A glutamate on a helix, within reach of several binder side chains at once, marked this site on a phage gp6-like head-tail connector family protein from Enterobacterales. The binder was a nanobody. All structures and effects described here came from computation, and none was confirmed by experiment.

Target sequence: MSPTVEEVLLHCRIDDDAESTLISDYIEAAVDRAKNYLNRGLYEENIPEGDPDGLVIKGSIKLALLLAVGFWYENREAQQLPEGFFSLLSPYRFIPL

Starting nanobody: QVQLVESGGGSVQAGGSLRLSCAASGTISSIYAMGWFRQAPGKEREGVAALRTRLGWLYYADSVKGRFTVSLDNAKNTVYLQMNSLKPEDTALYYCAAAKYVISSPLNPEKYDYWGQGTQVTVSA

A model of the two together, with the target as the first chain:
Amino acid sequence: MSPTVEEVLLHCRIDDDAESTLISDYIEAAVDRAKNYLNRGLYEENIPEGDPDGLVIKGSIKLALLLAVGFWYENREAQQLPEGFFSLLSPYRFIPL
Amino acid sequence: QVQLVESGGGSVQAGGSLRLSCAASGTISSIYAMGWFRQAPGKEREGVAALRTRLGWLYYADSVKGRFTVSLDNAKNTVYLQMNSLKPEDTALYYCAAAKYVISSPLNPEKYDYWGQGTQVTVSA
Repeated sequence: MSPTVEEVLLHCRIDDDAESTLISDYIEAAVDRAKNYLNRGLYEENIPEGDPDGLVIKGSIKLALLLAVGFWYENREAQQLPEGFFSLLSPYRFIPL
Repeated sequence: QVQLVESGGGSVQAGGSLRLSCAASGTISSIYAMGWFRQAPGKEREGVAALRTRLGWLYYADSVKGRFTVSLDNAKNTVYLQMNSLKPEDTALYYCAAAKYVISSPLNPEKYDYWGQGTQVTVSA
């Protein structure tokens, strides 16, 4: 399952929900960035027939997404992602050829 | 500040089809999920189908999988529910809803912030 605003608030120890819209945008950006790095689709439960190389978001993939959101939340001017994001995703990369 | 207007409800015999529409207006950029919910008399409101508006992920209740299809027309900001192979048990007031954040459990009505007035679907035996 993709991270939710509630899970990010808990992960980052954020006491209120005043920035839930910003966090929602970060969650969706993290999913997009992870798909781009993996060269694979990401899904919550079922991989559609048209995308047999897709992955379900769980385990290391979910943790990578949480790390990305937490990093951007703490570093709002940064363009980079933490090394842990790539390390957690690297084993799942689809490299054509 | 999102308004939702449902349409397309009506009466049909078992085995028939209906298509519900939900037009969204207002601050559309603040919507992360849209869903269809239903409430039969004497029962609690339950999730039927939902989608993540930007990611395109789809969610269906087990009772409607294979029979109902949810979709989004981004140009019209309109969500559809195509209901095929209707059964008397599908009789309910159907609501459209929208969430202003990324939520857990997209079929949980308690997670949604904006609601339409509902459209009646009646399926006779």

Residues are numbered sequentially along each chain, without an antibody numbering scheme. The glutamate, target E28, met binder Y32 in CDR1, R52, R54 and L55 in CDR2, and V102 in CDR3. Nearby, binder W57 lay against a partly hydrophobic patch that included target V31, L42, Y43 and I57. All substitutions were made in the binder, each mutant starting from the best design so far, called the parent sequence.

## Mutant 1

In the presence of Y to H at position 32 and L to N at position 55, predicted binding was greatly diminished. Binder Y32 had rested against target S24 and E28 and hydrogen-bonded to D25, while binder L55 had touched target E28 and V31. The smaller ring or the polar amide may have covered this helix poorly, but the mutant could not be placed reliably.

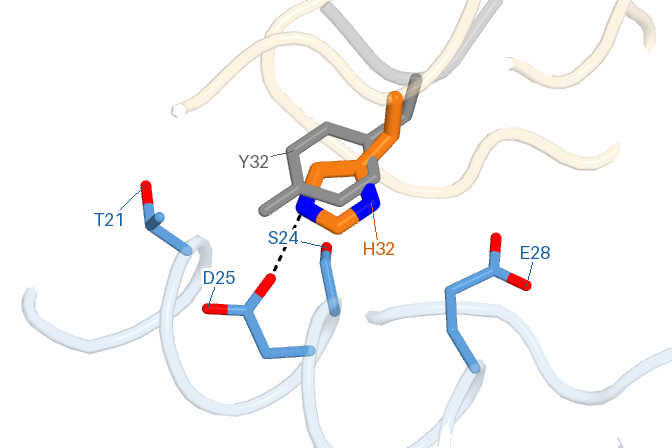
Y to H at position 32 beside target T21, S24, D25 and E28, with the old side chain gray, the new one orange and the target blue. These views use one predicted model apiece and draw its polar contacts as dashes; the description keeps to bonds found in a majority of the models.

## Mutant 2

After Y to L at position 101 and S to G at position 104, the binder was predicted to hold on far more loosely than the parent sequence. These CDR3 residues had touched target S20 and T21, and target T4, respectively. No dependable arrangement emerged. Glycine lacks a side chain and may have loosened the loop.

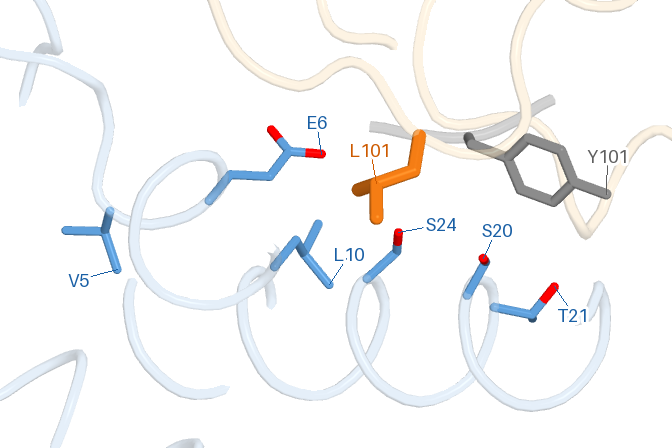
Y to L at position 101 near target V5, S20, T21 and S24.

## Mutant 3

Introducing L to F at position 55 and Y to G at position 59 was expected to weaken binding sharply. Glycine removed the tyrosine that had hydrogen-bonded to target E44, and phenylalanine added bulk beside target E28 and V31. With the mutant's position uncertain, either could have been responsible.

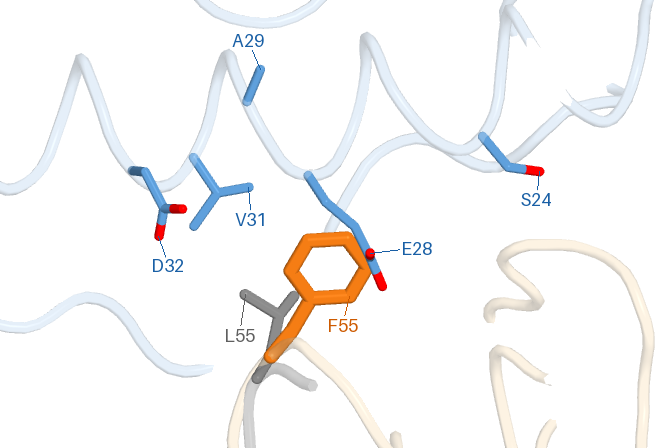
L to F at position 55, laid onto the earlier pose, near target E28, A29 and V31.

## Mutant 4

With Y to W at position 32 and Y to V at position 101, modelled binding fell steeply. Both tyrosines had lain along the target helix running from S20 to E28. Tryptophan may have crowded it, or valine fallen short of it, though no trustworthy complex was available to check.

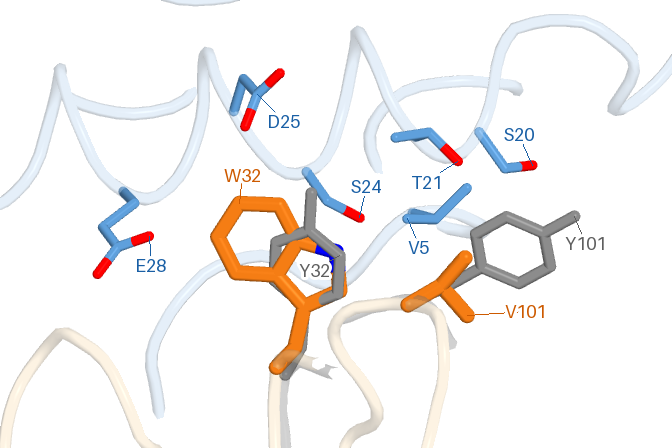
Y to W at position 32 and Y to V at position 101 near target S20, T21, S24 and E28.

## Mutant 5

After Y to F at position 32 and S to L at position 104, the predicted hold was looser than that of the parent sequence. Phenylalanine lacked the hydroxyl that had bonded to target D25, and leucine brought a larger, nonpolar group toward target T4. The new contacts could not be established.

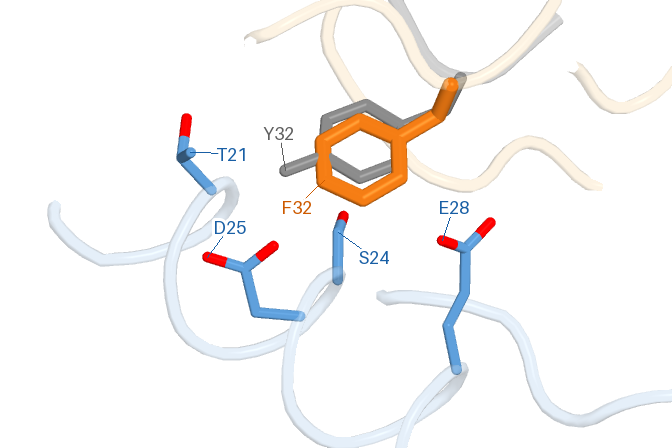
Y to F at position 32 beside target T21, S24, D25 and E28.

## Mutant 6

Introducing Y to K at position 32 and W to F at position 57 was expected to weaken binding greatly. Lysine might have suited acidic target D25 and E28, but it gave up a flat ring. Phenylalanine could not repeat the tryptophan's hydrogen bond to the target L42 backbone. The model settled on no convincing arrangement.

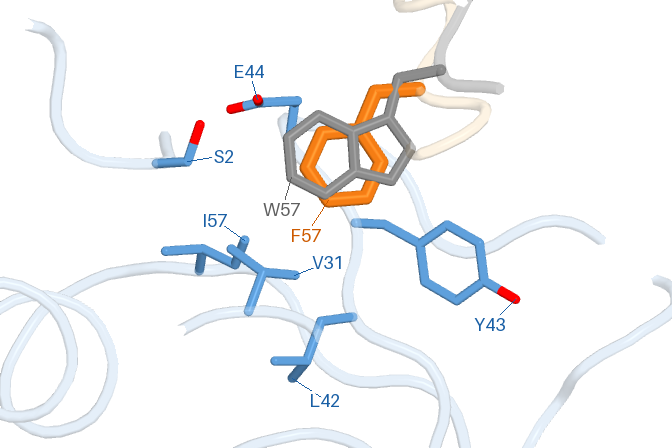
W to F at position 57 among target V31, L42, Y43, E44 and I57.

## Mutant 7

In the presence of Y to F at position 32 and R to H at position 54, predicted binding appeared essentially unaffected. Binder F32 lay against target S24, D25 and E28 without a hydrogen bond. Binder H54 hydrogen-bonded to target E28, replacing the arginine's salt bridges to D25 and E28. Neither the hydroxyl nor those bridges seemed essential here, but the starting design remained the parent sequence.

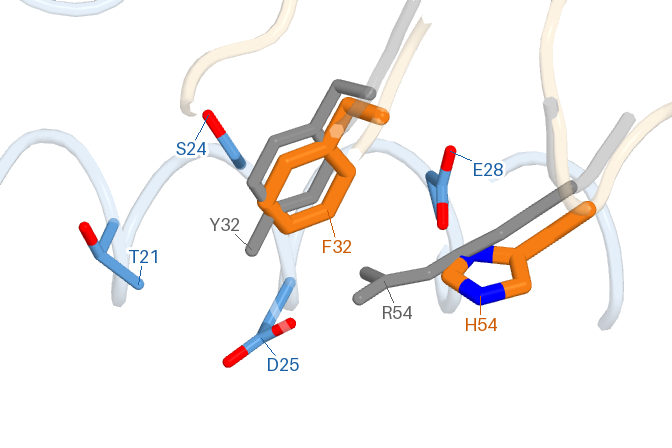
Y to F at position 32 and R to H at position 54 beside target S24, D25 and E28.

## Mutant 8

After Y to I at position 101 and K to N at position 111, the binder was predicted to hold on more tightly than the parent sequence. Binder I101 touched target V5 and S20, where tyrosine had touched S20 and T21. Binder N111 lost the lysine's salt bridge to target E6 and made no lasting contact. Isoleucine against valine was a plausible hydrophobic gain, although the substitutions were not separated. Both were carried forward.

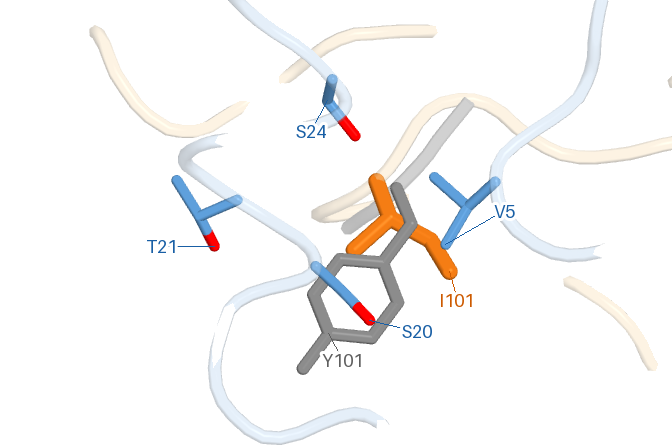
Y to I at position 101 near target V5, S20, T21 and S24.

## Mutant 9

Introducing Y to F at position 32 and W to F at position 57 was expected to weaken binding. Binder F32 lost the tyrosine's hydrogen bonds to target D25 and the T21 backbone. Binder F57 no longer reached target S2 or V31, or bonded to the L42 backbone. Binder R52 gained links to target S2 and E44, apparently too little compensation, while binder R54 lost its salt bridge to target E28.

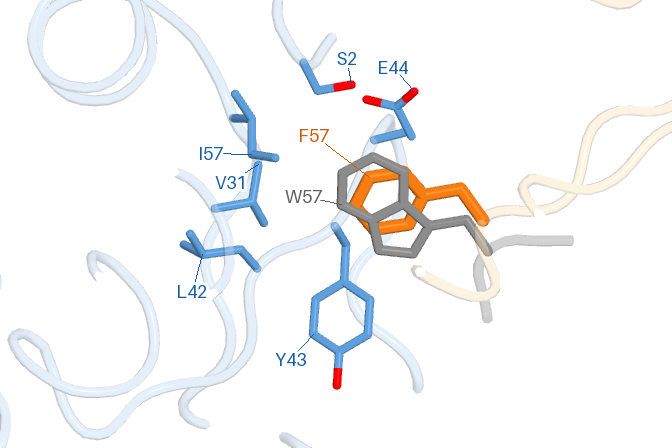
W to F at position 57 among target S2, V31, L42, Y43 and I57.

## Mutant 10

With Y to K at position 59 and I to L at position 101, computed binding was much diminished, and the binder's placement became unreliable. Lysine offered a charge complementary to target E44, but sacrificed the ring that had rested there. Leucine, branched differently from isoleucine, may have fitted less well against target V5 and S20.

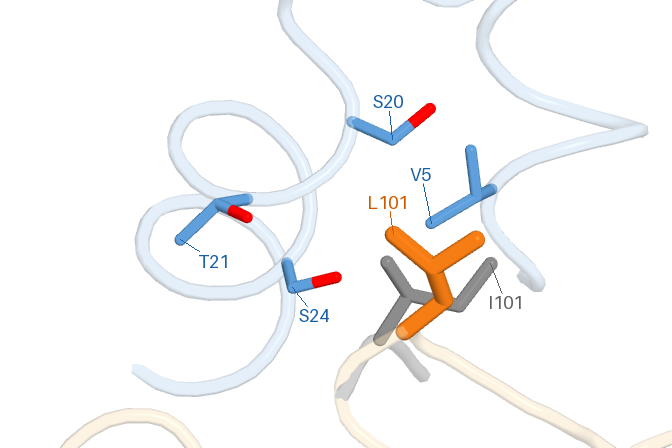
I to L at position 101, laid onto the earlier pose, near target V5 and S20.

## Mutant 11

After Y to T at position 59 and V to I at position 102, the modelled grip was looser than that of the parent sequence. Binder I102 kept the valine's contacts with target S24, I27 and E28. Binder T59 lost touch with target E44, although binder R52 gained a salt bridge there. The missing tyrosine was the likelier cause.

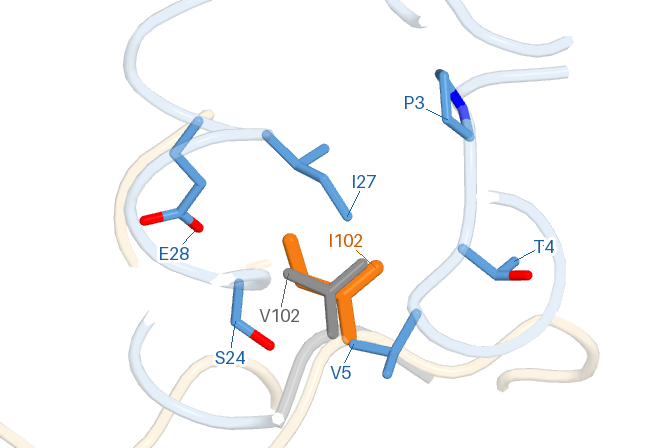
V to I at position 102 beside target S24, I27 and E28.

## Mutant 12

Introducing L to S at position 55 and W to F at position 57 was expected to improve binding. Binder S55 traded nonpolar contact for backbone hydrogen bonds to target E28 and K35. Binder F57 lost the bond to target L42 but touched S2, V31, E44 and I57. Binder R52 gained a hydrogen bond to target S2, and binder S104 bonded to target T4 and E6, while binder R54 lost its bridge to target E28.

Since F57 had also appeared in weaker mutants, the small serine may have let CDR2 settle differently around it. Both substitutions entered the parent sequence.

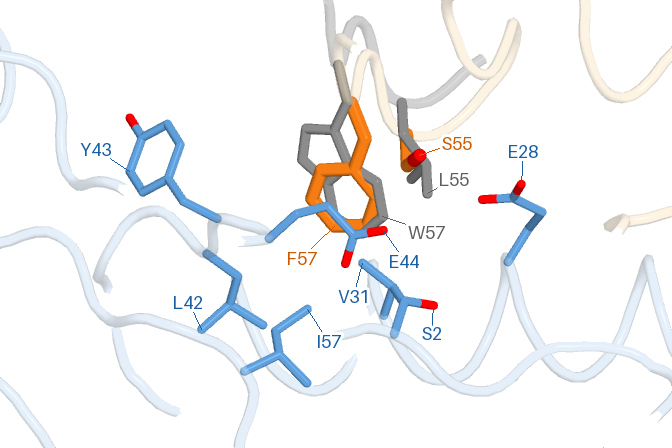
L to S at position 55 and W to F at position 57 near target S2, E28, V31 and I57.

## Mutant 13

In the presence of Y to V at position 32 and S to G at position 104, predicted binding dropped heavily, leaving no credible complex. Valine was probably too short to span target T21, S24, D25 and E28, and glycine lacked the hydroxyl that could bond to target T4 and E6.

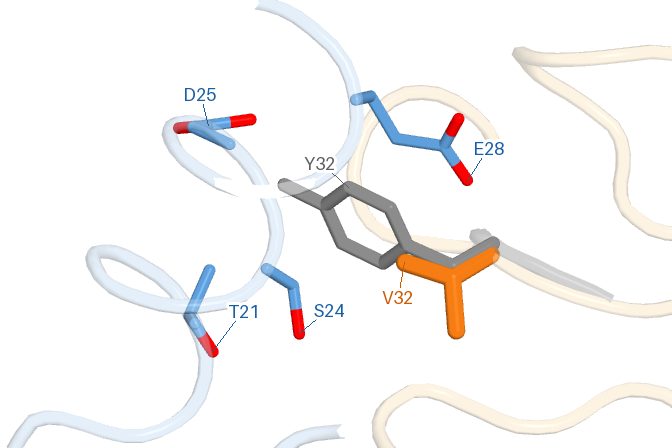
Y to V at position 32, laid onto the earlier pose, beside target T21, S24, D25 and E28.

## Mutant 14

After Y to R at position 32 and V to Y at position 102, the binder was predicted to hold on far more loosely than the parent sequence. Binder R32 formed salt bridges with target D25 and E28, and binder Y102 reached target S2 and E44. However, the nanobody shifted. Position 102 lost its main-chain hydrogen bond with target V5, and binder R52 left target S2 and E28 for E44. The new polar contacts apparently did not repay the disturbed fit.

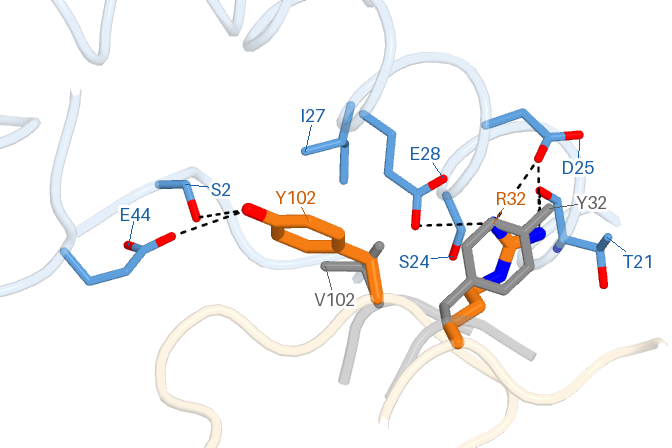
Y to R at position 32 and V to Y at position 102 near target S2, D25, E28 and E44.

## Mutant 15

Introducing Y to F at position 32 and A to V at position 33 was expected to improve binding, and both were kept. Binder F32 still covered target T21, S24, D25 and E28, without the hydrogen bond to D25. Position 33 had no persistent target contact before or after, so the contacts did not explain the gain. Valine might have steadied the binder internally.

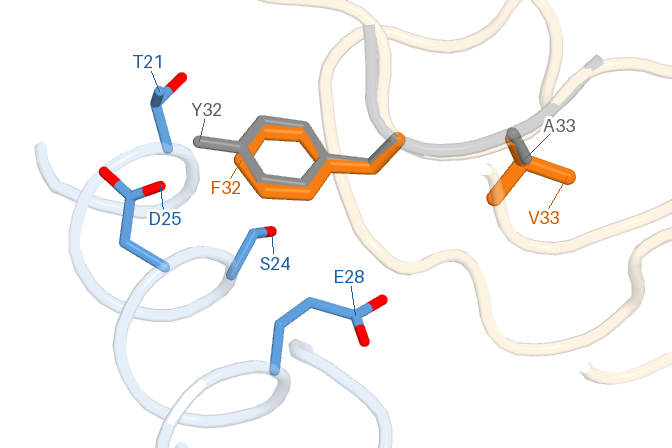
Y to F at position 32 and A to V at position 33, with target T21, S24, D25 and E28.

## Mutant 16

With F to W at position 32 and S to R at position 104, modelled binding was greatly diminished. Both side chains grew, one against the target helix bearing S24 and the other where serine had bonded to target T4 and E6. Crowding was plausible, but the complex was too uncertain to show it.

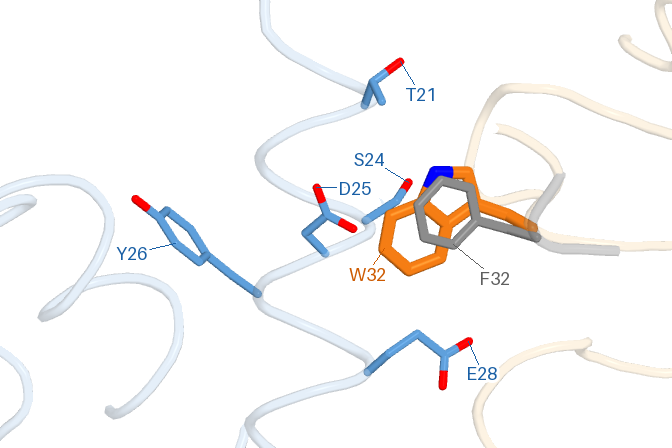
F to W at position 32, laid onto the earlier pose, near target S24, D25, Y26 and E28.

## Mutant 17

After F to Y at position 32 and S to G at position 104, the predicted hold was far looser than that of the parent sequence, with no reliable placement. Tyrosine had been accommodated here in earlier designs, so suspicion fell on the glycine and the loss of serine's bonds to target T4 and E6.

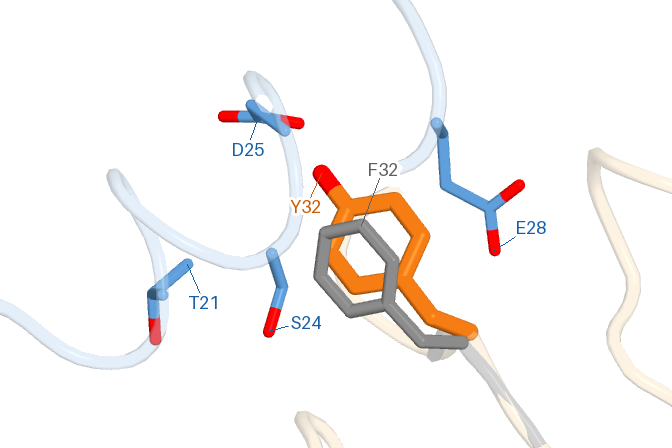
F to Y at position 32, laid onto the earlier pose, beside target T21, S24, D25 and E28.

## What the predictions favored

The best design was mutant 15, carrying F32, V33, S55, F57, I101 and N111. Its interface was modelled confidently, and its predicted binding far exceeded that of the starting nanobody.

Final sequence: QVQLVESGGGSVQAGGSLRLSCAASGTISSIFVMGWFRQAPGKEREGVAALRTRSGFLYYADSVKGRFTVSLDNAKNTVYLQMNSLKPEDTALYYCAAAKIVISSPLNPENYDYWGQGTQVTVSA

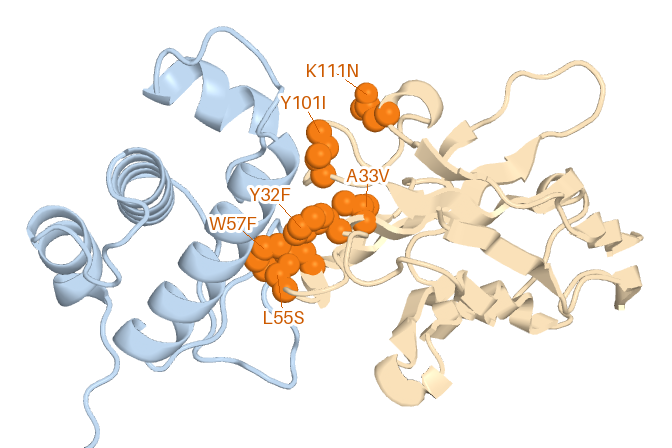
The final complex, with the target pale blue, the binder pale orange and side chains that differ from the start as orange spheres.

Along the target helix from T21 to E28, the predictions favored a flat ring at binder position 32, phenylalanine or tyrosine. Target E28 was held by binder R52 and a small, polar S55, while binder R54 paired with target D25. The patch around target V31, L42 and I57 took an aromatic residue at position 57, with phenylalanine favored alongside S55, and target E44 suited tyrosine at position 59. In CDR3, compact hydrophobic I101 and V102 fitted against target V5 and I27, respectively, and the hydroxyl of binder S104 served target T4 and E6.

Because substitutions came in pairs, individual blame remained an inference. Even so, the predictions argued against replacing S104 or Y59, enlarging V102, placing leucine at position 101, or putting anything but phenylalanine or tyrosine at position 32, even a positive charge facing this acidic helix.